User: An arginine juts from a helix of my target, a RidA family protein from Hyphomicrobiales, with another arginine on either side of it. What does a binder need at this site?

The target: MIDSLNIVRIDPGWAWDDHLSLAPAVSAAGLIYVSGQLALGSDGKLVGADMETQSRQIFRNIDEVLRAGGASLSQVLRITCYVVGFQDYAAYSAVRGEVFGDKPPASTTVGVESLLVRGALLEVDAVALATRD

The starting minibinder: MSEFEKFRAAIRAAKNLDEALEVNRAQLRYVVKNPDFTPEEQRLDREVLAEVERAIKEFAAQQ

Computed backbone of the complex, before any changes:
Amino acid sequence: MIDSLNIVRIDPGWAWDDHLSLAPAVSAAGLIYVSGQLALGSDGKLVGADMETQSRQIFRNIDEVLRAGGASLSQVLRITCYVVGFQDYAAYSAVRGEVFGDKPPASTTVGVESLLVRGALLEVDAVALATRD
Amino acid sequence: MSEFEKFRAAIRAAKNLDEALEVNRAQLRYVVKNPDFTPEEQRLDREVLAEVERAIKEFAAQQ
């Protein structure tokens, strides 16, 4: 019965991601659920040491996952940002504004003690509309 | 010259971290404005981004 729910795994094909026990995203019921993204580059290593650079990489990673599912950043409905401290929130907020412009998604930002990758300043997940003909 | 070729040329000409970061910003802006990439464009975008990521790491290590 679960297979009849038409749940589809979306995989951008990142080589470093093959050993993780989670999907990069899943799609069902007209929505795409994107796993939390860290600022990891194509080699699976952190890109940038500052909030602005890591935020840009995170949104590029979200966009890449979404495009693998036939969508893009323009279809994001909601994001949740988990940030290590709020001292550099303005830099994250500026990148978020650059990405979404006058059509921002629903957004939550919360502070956390730490993230799984050393040096990671934030992690962001997303929910987006799936592409339809 | 395609935008991907322009970004590639710009990142290869970058001489410091600030110049690499400016290419990174411009590429994000292009991606945001262009929700519909062909498969070839998606491939080119990923290749260029990998070059930008590498340049950022290399210049940051020199600081």

Model: That arginine is the target's Arg60, between Arg56 and Arg67. Its helix forms the site together with a second helix bearing Val95, Glu98 and Val99, and loops that include Gly41 to Gly48. The 63-residue binder faces them mainly with its second and third helices. All structures and effects here come from comparing computed predictions, not from measurement. Each step mutates the binder, starting from the best design so far.

User: What does tryptophan in place of Gln27, on the second helix, do?

Model: Predicted binding is greatly reduced. Like the glutamine, the tryptophan only grazes the target's Arg60, so its ring finds little to cover. Contacts appear elsewhere, including the binder's Val31 against Arg60, which leaves the drop unexplained. The starting design stays.

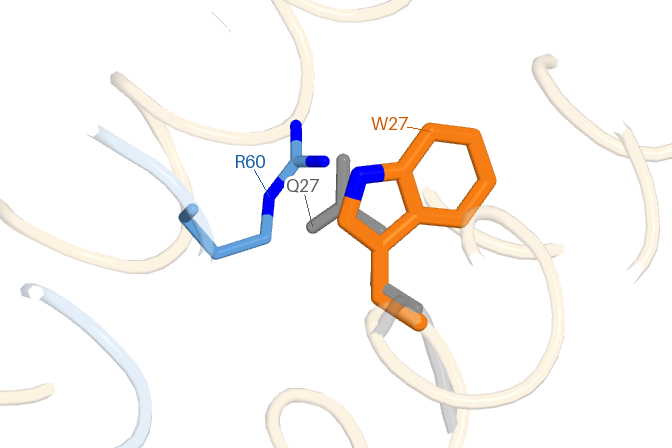
Tryptophan in place of Gln27 near the target's Arg60, with the old side chain gray, the new one orange and target residues blue. These views use one predicted model apiece and draw its polar contacts as dashes; the discussion ignores those that don't recur across predictions.

User: And tryptophan in place of Leu49, on the third helix?

Model: The predicted effect is positive. Leucine rests against the target's Arg60; tryptophan keeps that contact and also packs against and hydrogen-bonds to the target's Gln57. A broad ring with an NH donor plausibly suits this polar surface. The binder's Asn24 also gains a hydrogen bond to the target's Arg56. Trp49 is carried forward.

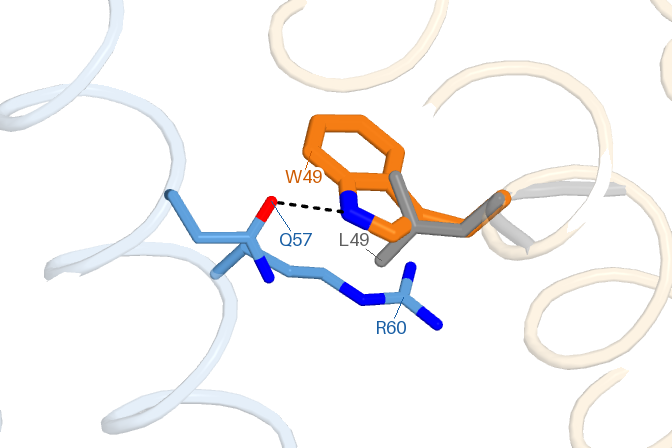
Tryptophan in place of Leu49, with the target's Gln57 and Arg60.

User: How about glutamine in place of Glu53, a turn further along?

Model: It has a large negative predicted effect, and the binder no longer settles into a reliable position. The glutamate lies against the target's Gly41, Val47 and Gln57, hydrogen-bonding to Gln57 and to both the side chain and backbone of Ser42. Glutamine has similar reach, but loses the charge and trades an acceptor for a donor, which may spoil that network. Glu53 stays.

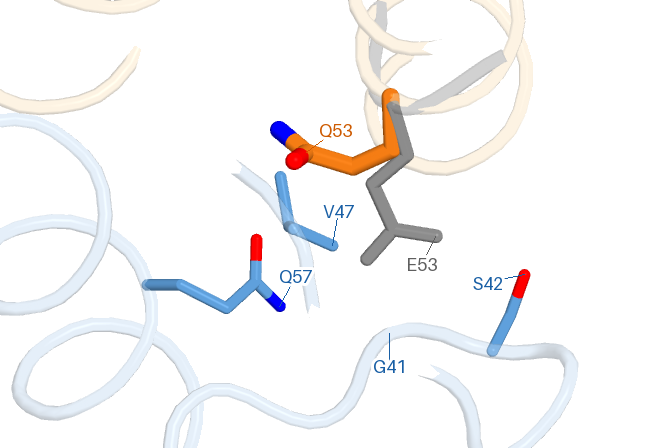
Glutamine in place of Glu53, laid onto the earlier design's pose, with the target's Gly41, Ser42, Val47 and Gln57.

User: What happens with phenylalanine in place of Leu21, on the second helix?

Model: Predicted binding is sharply reduced. Either side chain packs against the target's Thr53, so the ring adds no partner, while the binder's Ile56 loses touch with the target's Val47. The extra bulk may fit poorly here. Leucine is retained.

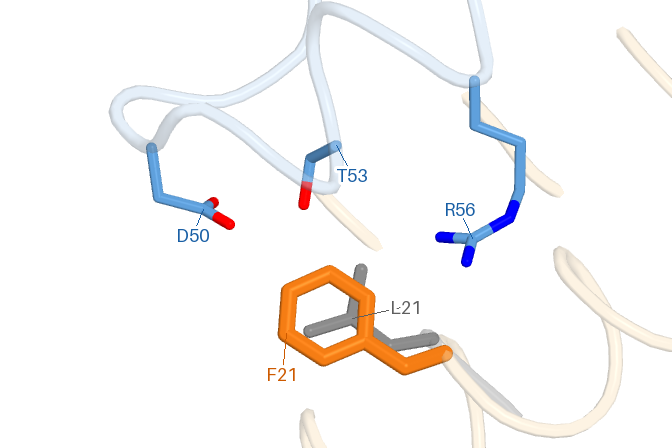
Phenylalanine in place of Leu21, with the target's Asp50, Thr53 and Arg56.

User: What about glutamine in place of Lys57, on the third helix?

Model: Predicted binding is improved. The lysine forms a salt bridge with the target's Asp43, but also sits near the target's positive Lys45. Glutamine gives up the bridge and hydrogen-bonds to the backbone of the target's Leu46. A neutral amide seems better suited to a loop carrying both charges. It joins Trp49 in the best design so far.

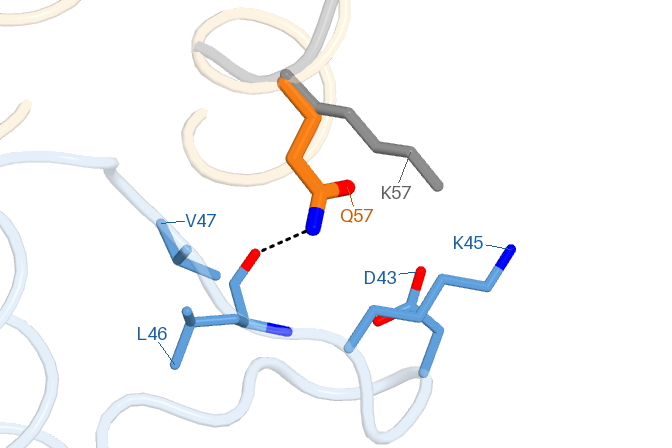
Glutamine in place of Lys57, with the target's Asp43, Lys45, Leu46 and Val47.

User: Suppose the next step is proline in place of Glu53.

Model: The predicted effect is strongly negative. Proline still touches the target's Gly41, Val47 and Gln57, but makes none of glutamate's hydrogen bonds and can distort a helix. The binder's Trp49 also loses its hold on the target's Gln57. Packing alone appears insufficient here, and the mutation is dropped.

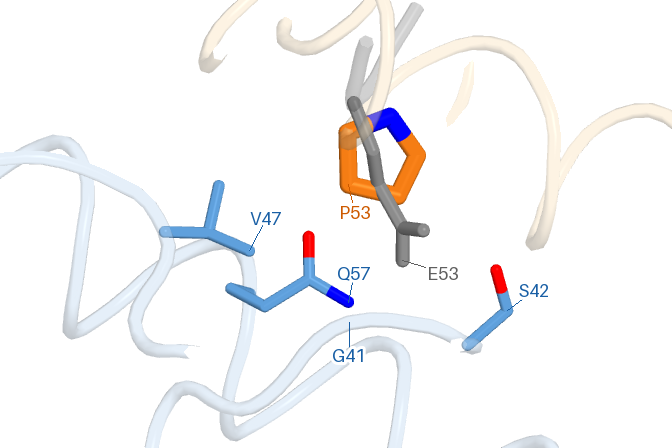
Proline in place of Glu53, with the target's Gly41, Ser42, Val47 and Gln57.

User: And phenylalanine in place of Gln27?

Model: Predicted binding is reduced. Glutamine's glancing contact with the target's Arg60 gives way to no consistent contact, and the binder's Trp49 stops packing against the target's Gln57. Neither aromatic residue finds a real partner from this position, so Gln27 remains.

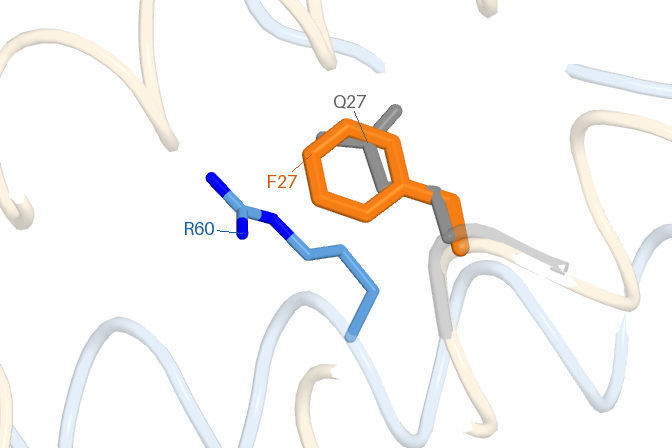
Phenylalanine in place of Gln27, near the target's Arg60.

User: What comes of tyrosine in place of Val31, late in the second helix?

Model: A large negative predicted effect. The backbone hydrogen bond to the target's Arg67 survives, and the ring adds packing against its Arg60 and Asp63. However, the binder's Trp49 no longer packs on the target's Gln57, and the binder's Gln57 loses its bond to the target's Leu46. The ring may gain its contacts by displacing the third helix. Valine stays.

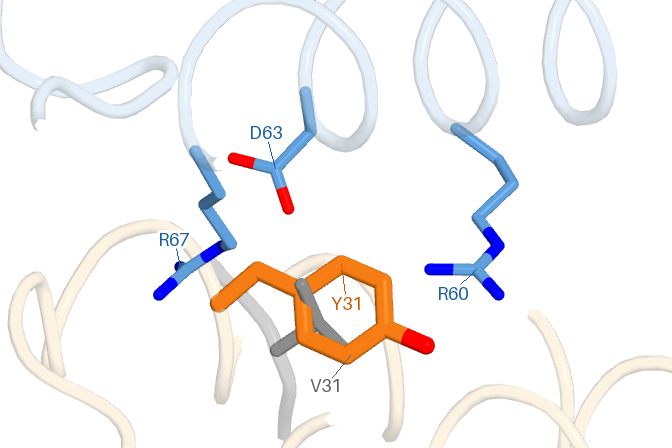
Tyrosine in place of Val31, with the target's Arg60, Asp63 and Arg67.

User: How does phenylalanine in place of Leu21 fare now that the binder has Gln57?

Model: Predicted binding is again greatly reduced. Both residues touch the target's Thr53, and this time no contact is lost elsewhere, so the contacts offer no explanation. The contact lost earlier by the binder's Ile56 cannot be the whole story. Leu21 is kept.

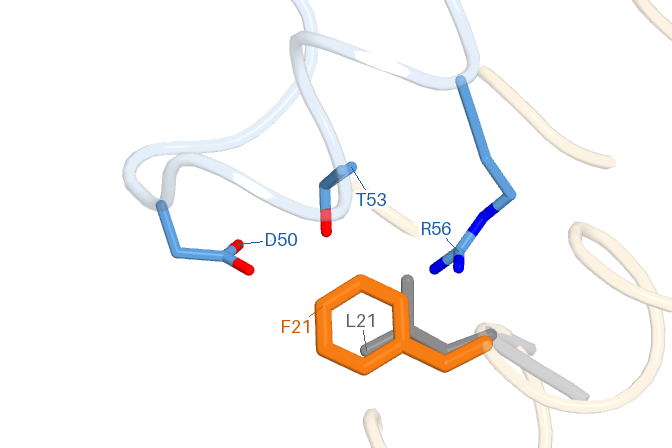
Phenylalanine in place of Leu21 in the binder carrying Gln57, with the target's Asp50, Thr53 and Arg56.

User: What about leucine in place of Arg25, on the second helix?

Model: The predicted effect is negative. Arginine lies against the target's Arg56 despite their like charges, and forms a salt bridge with its Glu52. Leucine keeps the packing and removes the repulsion, but forfeits the bridge, while the binder's Leu28 slips off the target's Arg60. Those losses apparently outweigh the relief, and Arg25 stays.

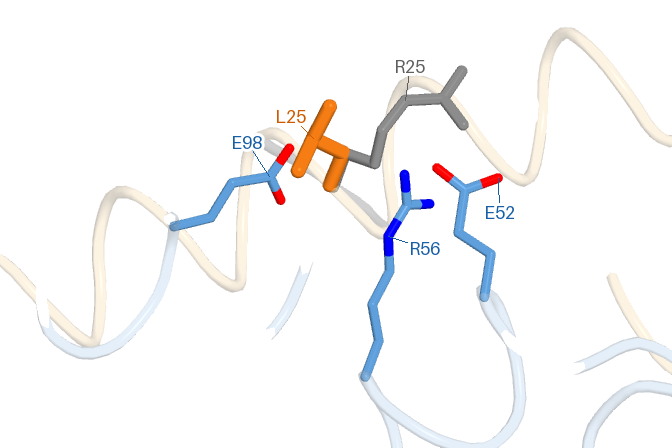
Leucine in place of Arg25, with the target's Glu52, Arg56 and Glu98.

User: And glutamate in place of Asp45, on the third helix?

Model: Predicted binding is reduced. Both acids form a salt bridge with the target's Arg60, and glutamate packs against it too. But the backbones of the binder's Val31 and Asn34 lose their hydrogen bonds to the target's Arg67. The extra carbon may alter the spacing between the proteins. Aspartate is retained.

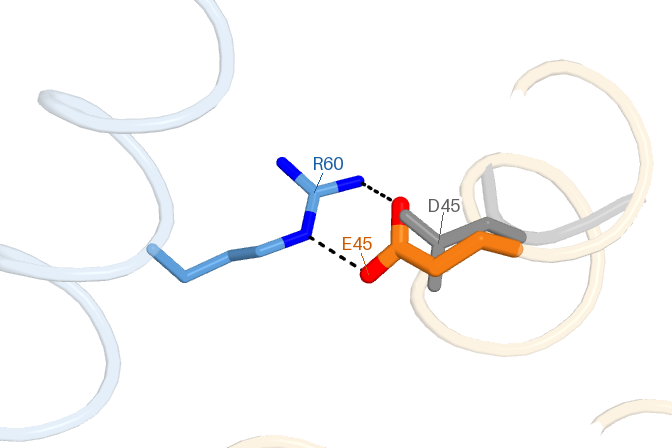
Glutamate in place of Asp45, with the target's Arg60.

User: What if one step combines arginine in place of Leu28, on the second helix, and tyrosine in place of Phe37, in the following loop?

Model: The predicted effect is strongly negative, with no dependable binding position. Beforehand, Leu28 packs against the target's Arg56 and Arg60, and Phe37 against its Arg67. Putting a positive charge between two arginines is a plausible cause, but the tyrosine's share cannot be separated out. Neither mutation is kept.

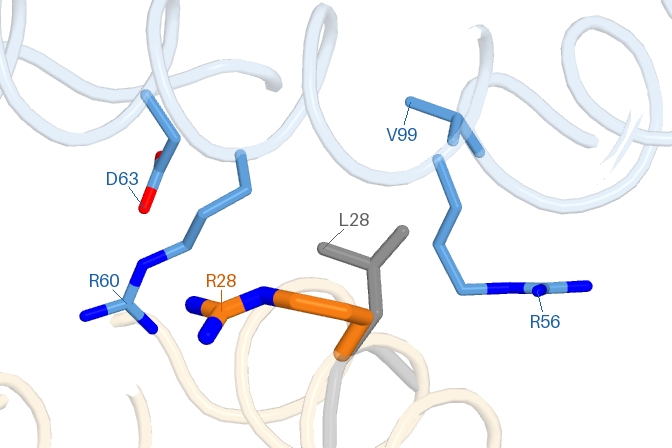
Arginine in place of Leu28, laid onto the earlier design's pose, with the target's Arg56, Arg60, Asp63 and Val99.

User: What does asparagine in place of Glu53 do?

Model: Predicted binding is reduced by a wide margin. The shorter, neutral side chain still touches the target's Val47 and hydrogen-bonds to the target's Gln57, but loses its contacts with Gly41 and Ser42. The binder's Leu21, Leu28 and Ile56 also lose packing, suggesting that this position helps seat both helices. Glutamate stays.

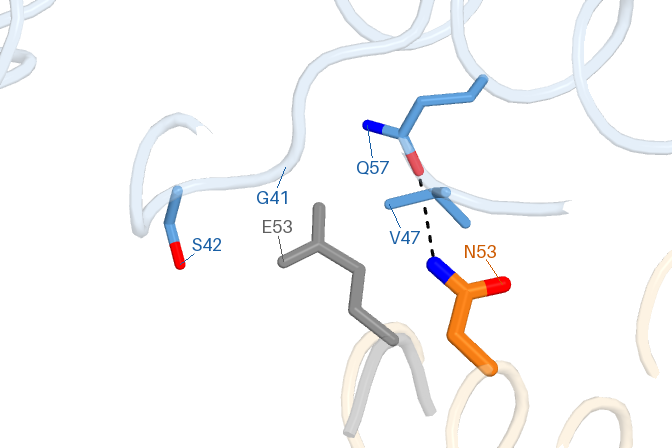
Asparagine in place of Glu53, with the target's Gly41, Ser42, Val47 and Gln57.

User: And aspartate in place of Glu53?

Model: Its predicted effect is large and negative. Aspartate preserves the charge, yet keeps only the contact with the target's Val47 and none of the hydrogen bonds. Being a carbon shorter, it probably cannot bring its carboxylate to the target's Ser42 and Gln57. The best design so far stands.

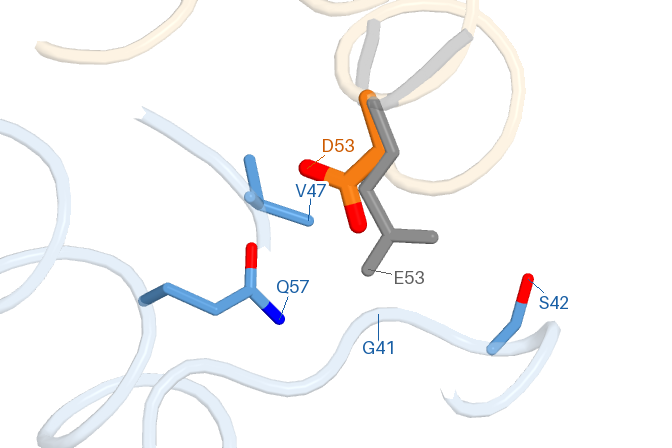
Aspartate in place of Glu53, with the target's Gly41, Ser42, Val47 and Gln57.

User: How about phenylalanine in place of Leu28 together with arginine in place of Gln42, on the third helix?

Model: Predicted binding is improved. Where leucine touches the target's Arg56 and Arg60, phenylalanine keeps Arg56 and reaches Phe59, Val95 and Val99, a hydrophobic patch that should suit a ring. Gln42 only brushes the target's Arg67, whereas arginine packs against it despite their like charges. The binder's Val31 and Asn34 lose their backbone bonds to Arg67. Neither mutation can be credited alone, and both are carried forward.

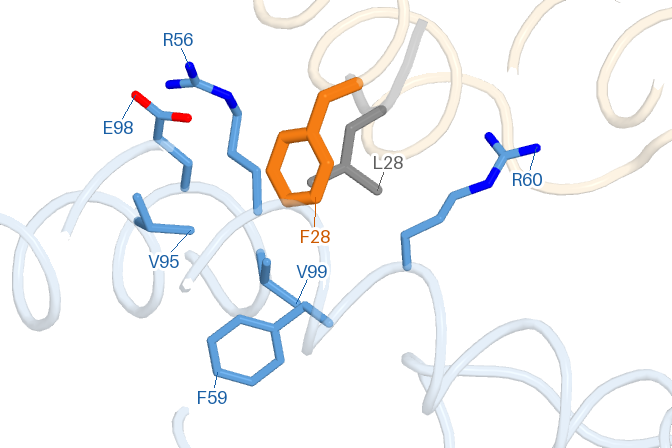
Phenylalanine in place of Leu28, with the target's Arg56, Phe59, Arg60, Val95, Glu98 and Val99.

User: What happens with methionine in place of Glu53?

Model: Predicted binding is greatly reduced. Methionine is long enough to pack against the target's Val47 and Gln57, but makes none of glutamate's hydrogen bonds. Taken with the other replacements, this suggests that the position needs both the reach and the carboxylate. Glu53 remains.

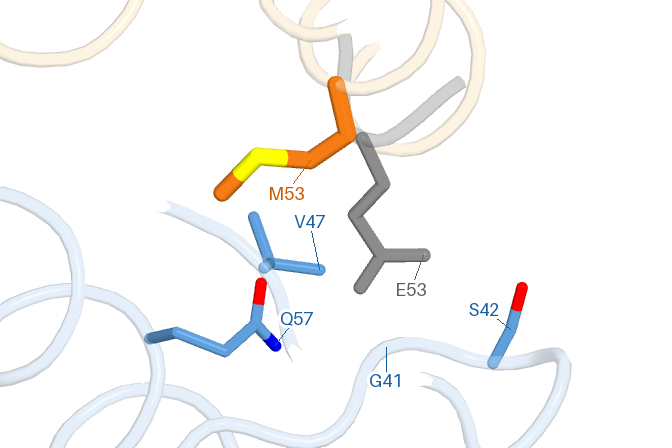
Methionine in place of Glu53, with the target's Gly41, Ser42, Val47 and Gln57.

User: And valine in place of Phe28 with asparagine in place of its neighbor Arg29?

Model: Together they have a strongly negative predicted effect. Valine loses the target's Phe59 and Val95 and only skims its Arg56 and Val99. Asparagine scarcely reaches the target's Glu98, with which arginine packs and forms a salt bridge. Either loss could be responsible, and both mutations are set aside.

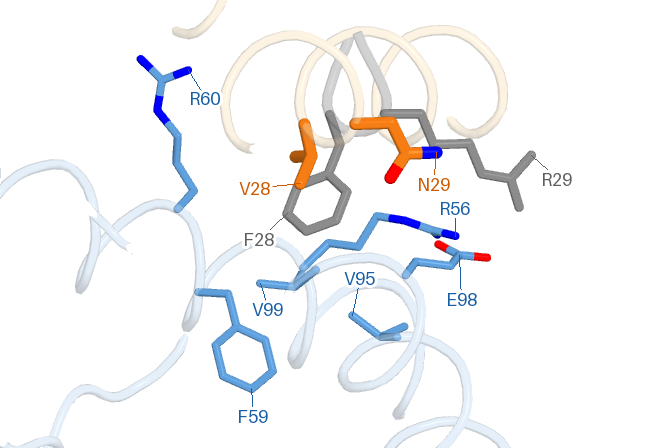
Valine in place of Phe28 and asparagine in place of Arg29, with the target's Arg56, Phe59, Val95, Glu98 and Val99.

User: What about valine in place of Ile56, on the third helix?

Model: Predicted binding is essentially unchanged. Both branched side chains pack against the target's Val47, which the binder's Gln57 now touches too. Isoleucine's extra carbon seems to matter little. With no clear gain, Ile56 stays.

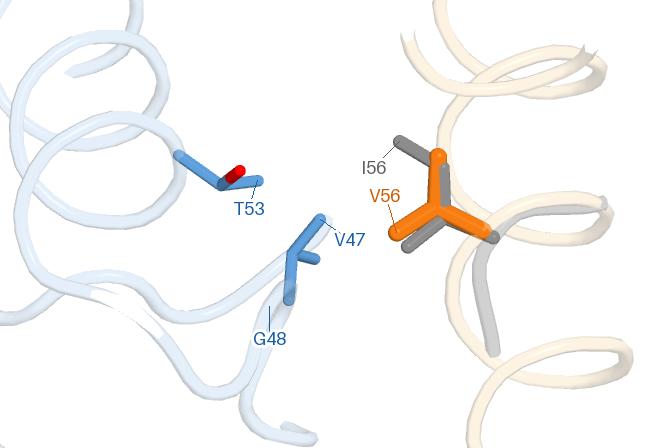
Valine in place of Ile56, with the target's Val47, Gly48 and Thr53.

User: Which design comes out best overall?

Model: The one with phenylalanine in place of Leu28, arginine in place of Gln42, tryptophan in place of Leu49 and glutamine in place of Lys57. Its predicted binding is greatly improved over the start, and its interface is modelled with confidence.

Its sequence: MSEFEKFRAAIRAAKNLDEALEVNRAQFRYVVKNPDFTPEERRLDREVWAEVERAIQEFAAQQ

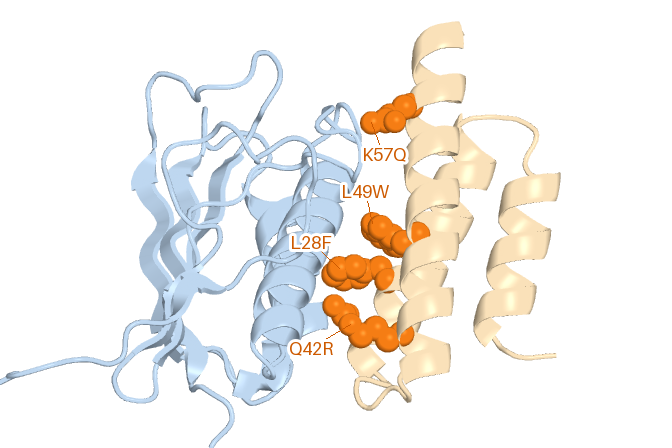
The whole final complex, with the target pale blue, the binder pale orange and the side chains that differ from the start as orange spheres.

User: So what does this target want from a binder?

Model: Above all, the predictions favor glutamate at binder position 53, hydrogen-bonding to the target's Ser42 and Gln57. Nearby, they favor tryptophan at 49 across the target's Gln57 and Arg60, neutral glutamine at 57 for the loop backbone, and isoleucine or valine at 56 against the target's Val47.

They also favor the short acid Asp45 opposite the target's Arg60, and arginine over leucine at 25, although its bridge to the target's Glu52 is absent from the final model. The binder's Phe28 on the hydrophobic patch, Arg29 at the target's Glu98 and Arg42 at the target's Arg67 belong to the best design, but their support comes only from paired mutations. The binder's Arg46 bridges to the target's Glu64, though its contribution is untested.

The predictions argue against shortening or neutralizing Glu53, against aromatic rings at binder positions 21, 27 and 31, and, less certainly, against a small or positive side chain at 28. Added bulk appears to pay only where it finds a matching surface without unseating the rest of the interface.